Scientist: The only histidine in the target, a DUF3303 domain-containing protein from Autographiviridae, sits in the mostly helical site facing our minibinder. Here are the sequences.

Target: MTRTYQLFLGRNIPTGGVVTDDQFDTFLQHVPFDGFTITDAVGYWKGEPEATKVLTVCTDVDDARVMQTAELYKGMFQQEAVAIQELPAMAFV

Starting binder: SERERLLREIQRLLEESGDLLRQIREKIRRRRRRAGGGDEDAESADEIRAALREAFDEIYFAALELKRDDVESSRKFIAKMRAIIAKQRAILRQ

Predicted complex (target, then binder):
Amino acid sequence: MTRTYQLFLGRNIPTGGVVTDDQFDTFLQHVPFDGFTITDAVGYWKGEPEATKVLTVCTDVDDARVMQTAELYKGMFQQEAVAIQELPAMAFV
Amino acid sequence: SERERLLREIQRLLEESGDLLRQIREKIRRRRRRAGGGDEDAESADEIRAALREAFDEIYFAALELKRDDVESSRKFIAKMRAIIAKQRAILRQ
């Protein structure tokens, strides 16, 4: 059984600065899924806008790699939290 | 400070790991192309992919325990990342 997961990856770093494109690419090299999509978005956290990357992946329900990917991002960029949304599975036609 | 040094070292190790992972993926792609239908090169590429999967699992298990406020968890992550990088380099030498 599969689901769609979206990870909302904010690019503000609490200690100062932003996640650069090169830093984000380093993170992407550690993403373990065979296929995923990255989209650009603007997230609002406590009323402030933040450049955001959304990682979208279809994989097995409760796949531990989803949480593991979020935890790596948190550790790399000192995030307090990463929002994860579970959605119905994609159809591949 | 010690926290700042450890965070910079974590970043450096992840950058090194990311570059090695990119190179391993390129190696797998090249072996697949050369194989065409050749079983030995295809089997070698599959073995490299399996080793890569094991290395990813180790990174993620280490990351679950990494807490940015905790010097000891940072030191443990650094030690694990150095071991993983050594494995990635060994994979590239195959």

Colleague: That histidine is H30. All structures and outcomes here are computed, with each swap's effect inferred from a predicted interface and never measured. Every round changes the template, meaning the best binder so far.

Scientist: Following E15K/R22S/L66H, how does binding compare with the starting template?

Colleague: It is predicted to be far worse. Binder E15, R22 and L66 only graze target T26, Q29 and G75, respectively. The variant has no reliable placement, and such light contacts don't explain the loss.

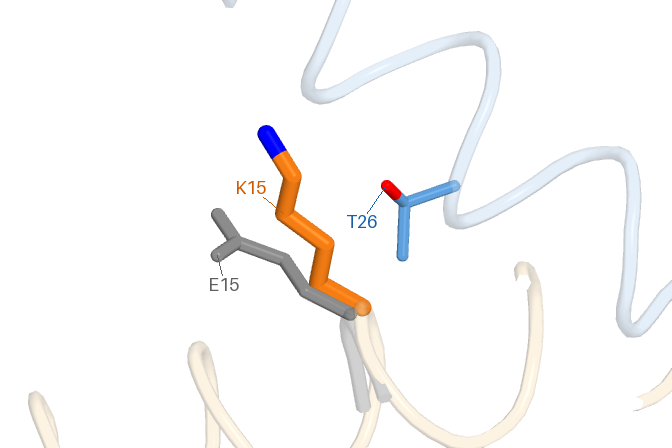
E15K near target T26, overlaid on the template's pose, with the old side chain gray, the new one orange and target residues blue. These views use one predicted model apiece and draw its polar contacts as dashes; the description keeps to bonds found in a majority of the models.

Scientist: Claim: L21H/R25H/R53V makes a better binder. Agree or disagree?

Colleague: Disagree; predicted binding is far worse. On the binder's first helix, L21 lies against target H30 and R25 hydrogen-bonds to target Q29. Histidine is more polar than leucine and shorter than arginine, so both contacts may suffer. Removing binder R53's positive charge near target R65 doesn't rescue the variant, which has no clear pose.

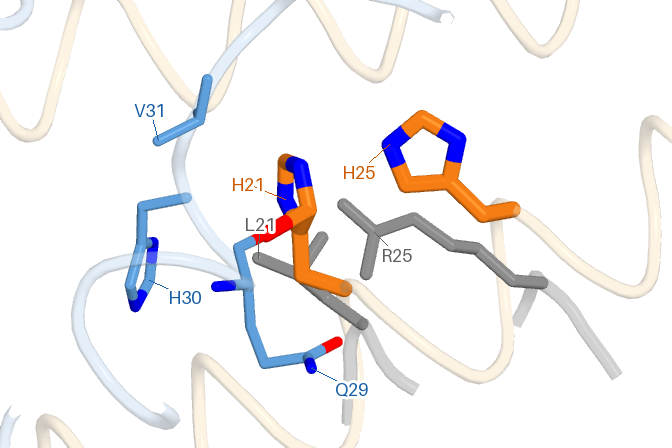
L21H and R25H beside target Q29, H30 and V31.

Scientist: Would R22K/R53K/F77I bind less well than the template?

Colleague: No, about as well in the prediction. Binder K22 forms a salt bridge with target D25 and rests on Q29, while K53 no longer sits close to target R65. Position 77, in the third helix, stays out of contact. The new contacts bring no net gain, so the template stays.

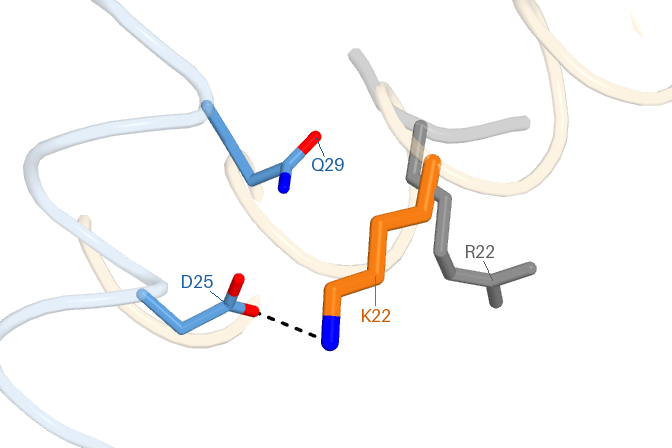
R22K with target D25 and Q29.

Scientist: How does L7V/G18E/Y60F compare?

Colleague: Its predicted binding is much weaker, with no dependable pose. Binder L7 only brushes target Q78. G18 lies by target Q29 and H30, where glutamate may lack room, and Y60, in the second helix, leans on target Q68 and loses its hydroxyl in the swap. Any of them could be responsible.

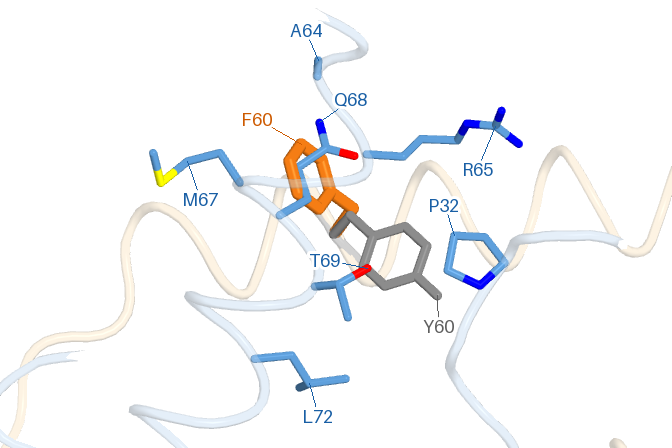
Y60F overlaid on the template's pose, near target P32, Q68 and L72.

Scientist: Suppose I claim that R25K/R49K/M81F improves binding.

Colleague: I agree, it is predicted to bind better. Binder K25 keeps arginine's hydrogen bonding to target Q29, backbone included. K49 makes a salt bridge with D34 in a target loop, where R49 had no lasting contact, and F81 just reaches target H30. The bridge is a plausible contributor, though the swaps aren't separated. All three enter the template.

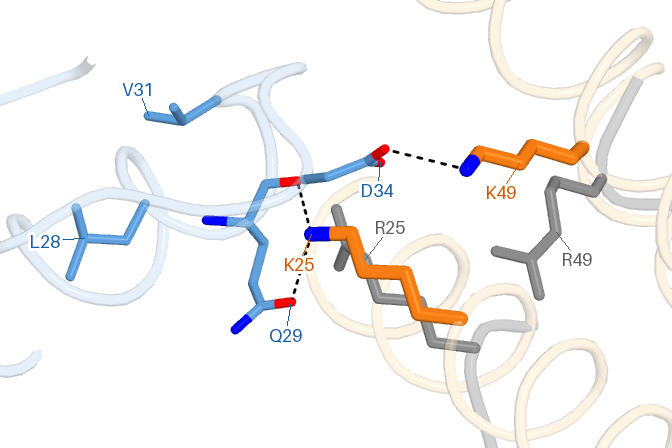
R25K and R49K with target Q29 and D34.

Scientist: Would I59L/Y60F bind less well than that?

Colleague: Yes, far less well, as modelled. Binder residue 59 shifts from target H30 to L72 and M76. In this template Y60 hydrogen-bonds to the backbone of target H30 and touches P32 and Q68, whereas F60 keeps only Q68. The missing hydroxyl may matter, but so may the repacking at 59.

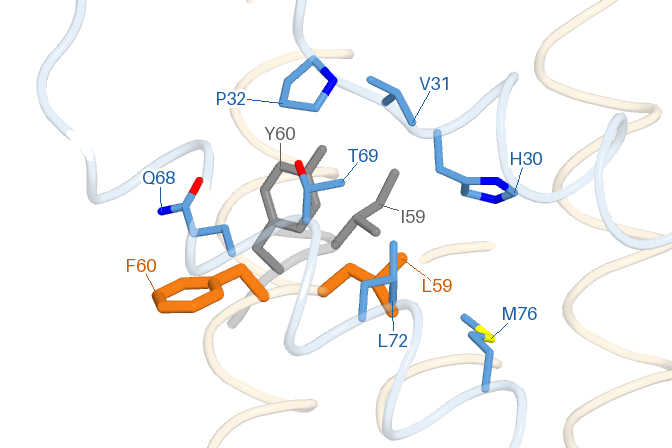
I59L and Y60F among target H30, P32, Q68, L72 and M76.

Scientist: Where does F56L/A63F leave us?

Colleague: With better predicted binding. Both positions are in the binder's second helix. L56 still meets target H30 and P32, giving up V31. Where alanine touched target L72, F63 also covers G75 and M76. Glycine leaves room for a ring, and leucine and methionine offer it a nonpolar surface, which may explain the gain. The pair carries forward together.

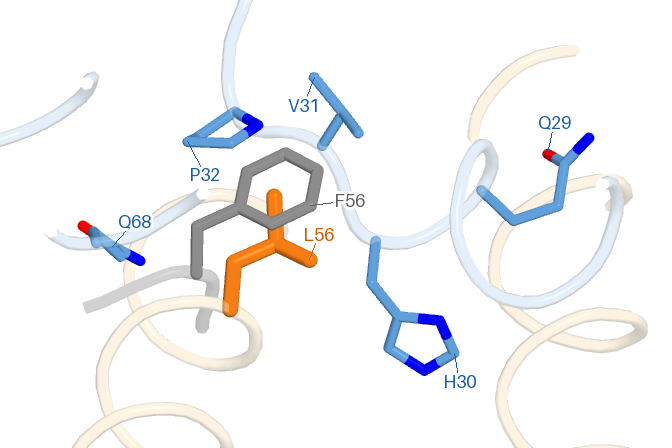
F56L beside target H30, V31 and P32.

Scientist: L14R/G18Q/I59L beats the template: agree or disagree?

Colleague: Disagree; computed binding is far worse, and no convincing pose emerges. Binder L14 rests on target M76, and I59 on target H30. Arginine brings a charge to a greasy contact, while glutamine at 18 adds bulk near target Q29 and H30. Either could hurt, as could the reshaped side chain at 59.

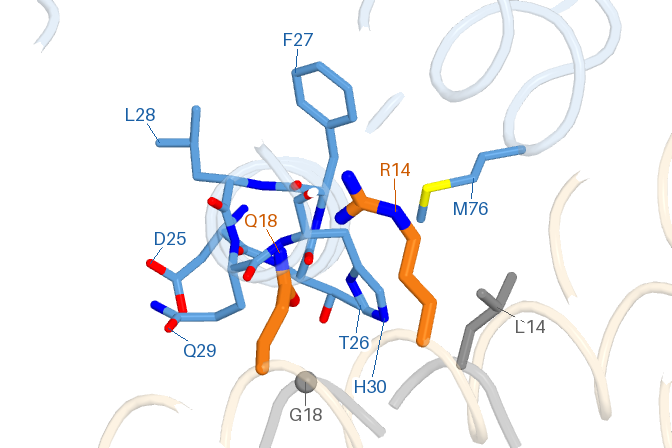
L14R and G18Q overlaid on the template's pose, near target T26, Q29, H30 and M76.

Scientist: Would L21T/K49R weaken binding?

Colleague: Yes, greatly, in the prediction. Binder L21 spans target Q29 and H30, but the shorter threonine reaches only Q29. Arginine at 49 loses the salt bridge to target D34 despite keeping the charge, so side-chain geometry may count there. Binder L56 also comes off target P32.

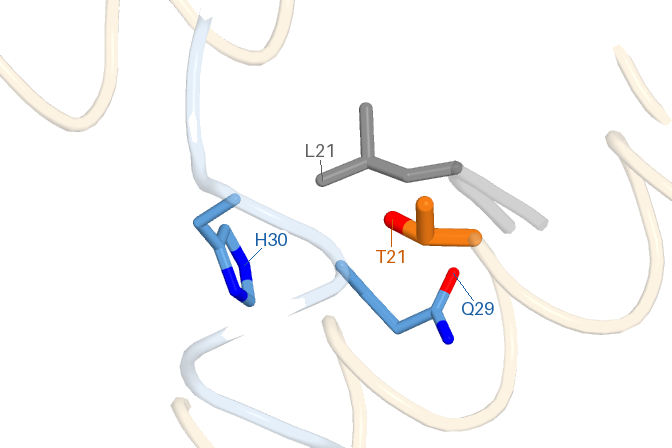
L21T beside target Q29 and H30.

Scientist: How does the binder fare with L14Q/L21H?

Colleague: Predicted binding is far worse. These leucines on the first helix cover target M76, Q29 and H30. Both replacements are more polar, and the variant finds no trustworthy placement. Losing that nonpolar cover is a likely cause, though I can't divide the blame.

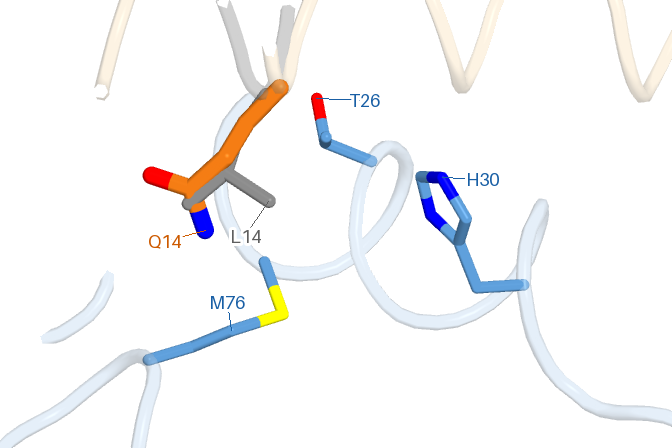
L14Q near target T26, H30 and M76.

Scientist: Claim: L14S/G18Q/R68Y is a better binder.

Colleague: I disagree; it is expected to bind far worse. The binder adopts a different pose. Its S14 loses leucine's contact with target M76, and its Q18 hydrogen-bonds to the backbone of target Q79. Binder R68 had bonded to the target's G75 backbone and touched Q78, whereas the tyrosine lies on target Q68. The new contacts apparently don't make up for the old arrangement.

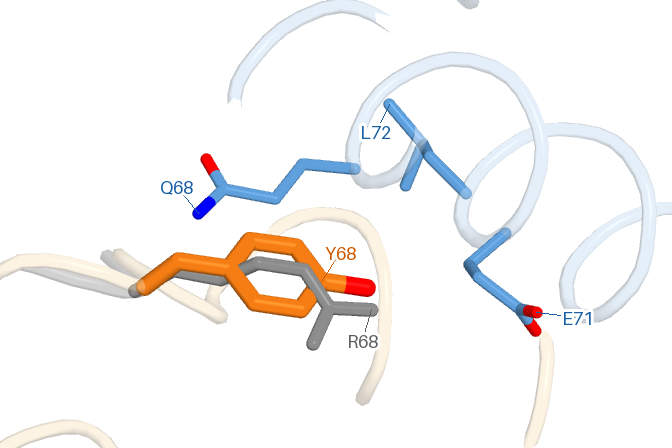
R68Y near target Q68, E71 and L72, with the old binder overlaid on the new pose.

Scientist: Would L21T/E40D bind less well?

Colleague: Yes, the predicted drop is large. Binder T21 loses target H30 and only skims Q29. Position 40 is in a binder loop and has no regular target contact with either acid. That points toward L21T, especially as it also loses H30 when paired with K49R.

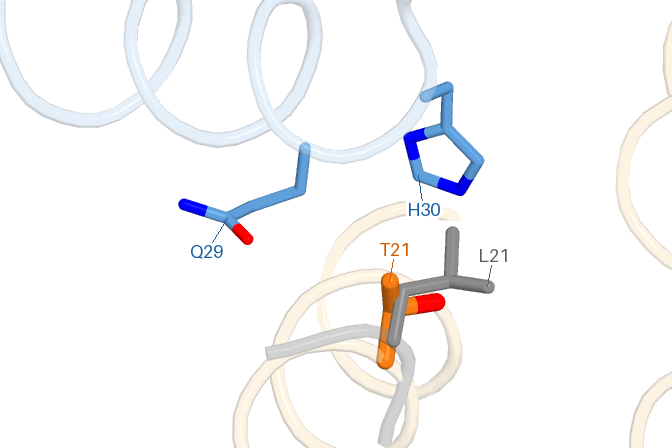
L21T with target Q29 and H30.

Scientist: Following R30E/G38L/E58F, how does binding compare?

Colleague: It is predicted to be better. None of these binder positions, in the first helix, loop and second helix, holds a target contact before or after. Elsewhere, binder R22 gains a hydrogen bond to target T26, and binder D57 a salt bridge with target R65. The effect may be indirect, since the swapped residues' contacts don't explain it. All three join the template.

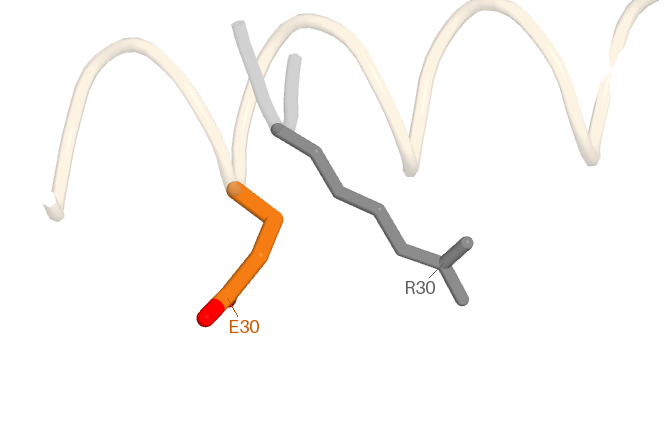
R30E, with the old binder overlaid on the new pose and no target residue close enough to draw.

Scientist: Agree or disagree: Q11M/K25E/D57N binds better?

Colleague: Disagree; the prediction is far worse, without a settled pose. Binder Q11 hydrogen-bonds to the backbone of target M76, which methionine's side chain can't readily do. Glutamate at 25 can't donate a hydrogen bond to target Q29 as lysine does. Binder D57 pairs with target R65 and bonds to Q68, and asparagine lacks its charge. Each swap could plausibly cost something.

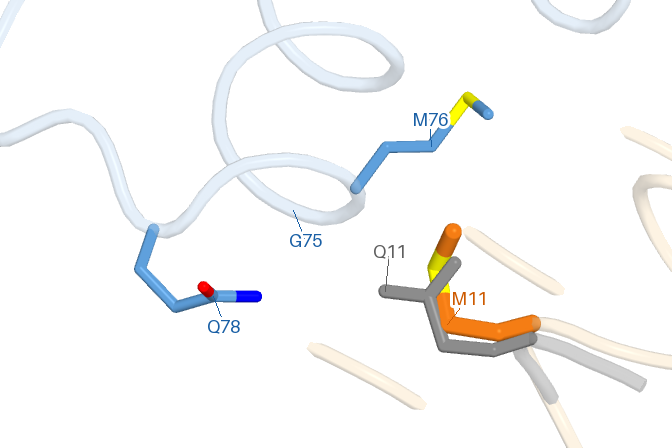
Q11M overlaid on the template's pose, near target G75, M76 and Q78.

Scientist: Would E43R/D57Y be the weaker binder?

Colleague: Yes, by a wide predicted margin. Binder position 43 stays clear of the target. Y57 still hydrogen-bonds to target Q68 and now lies against it, but the bridge to R65 is gone. Farther off, the binder loses K49's bridge to target D34, K25's bond to the Q29 backbone and Q11's packing on M76.

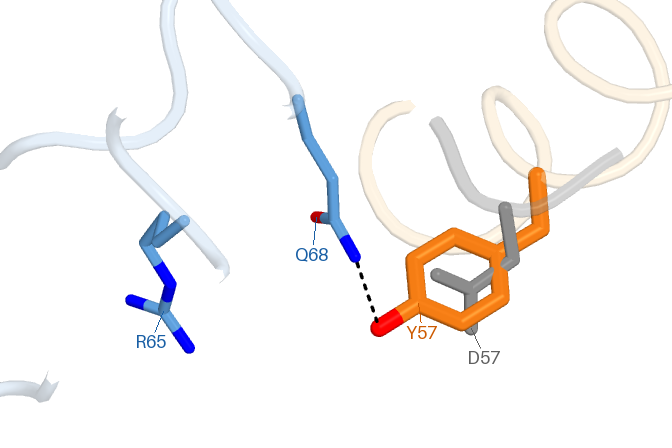
D57Y beside target R65 and Q68.

Scientist: And how does E40S/D57Y compare with the template?

Colleague: Modelled binding is far worse. Loop position 40 remains out of contact, and binder Y57 again keeps target Q68 while losing R65. The links to target D34 and the Q29 backbone go too. Two different partners give the same result, suggesting that aspartate at 57 helps hold the wider interface in place.

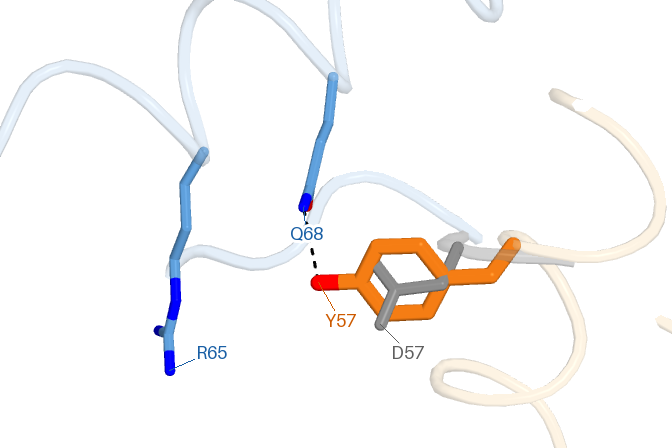
D57Y with target R65 and Q68.

Scientist: Which design is best overall?

Colleague: The one combining R25K/R49K/M81F, F56L/A63F and R30E/G38L/E58F. It has a confident predicted interface and is expected to bind far better than the start.

Final binder: SERERLLREIQRLLEESGDLLRQIKEKIRERRRRAGGLDEDAESADEIKAALREALDFIYFAFLELKRDDVESSRKFIAKFRAIIAKQRAILRQ

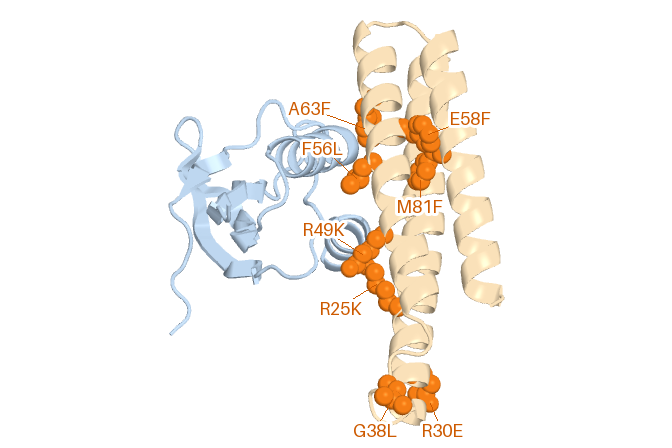
The final complex, with the target pale blue, the binder pale orange and side chains that differ from the start as orange spheres.

Scientist: What does this target want from a binder?

Colleague: The predictions favor nonpolar cover around target H30, P32, L72 and M76, supplied by binder leucines 14, 21, 52 and 56, with S17 hydrogen-bonding to H30. They also favor a design with aromatic F63 over target G75 and Y60, which now rests on target E71.

Around that core, they favor matched polar partners: binder Q11 for the target's M76 backbone, R22 for D25 and T26, K25 for Q29, K49 for D34, and D57 for R65 and Q68.

They argue against polar replacements at binder 14 and 21, and against removing the negative charge at 57. Larger residues at 18, I59L and Y60F also appear only in variants predicted to bind far worse. Every swap comes with others, so these preferences are inferences, best supported at 21 and 57.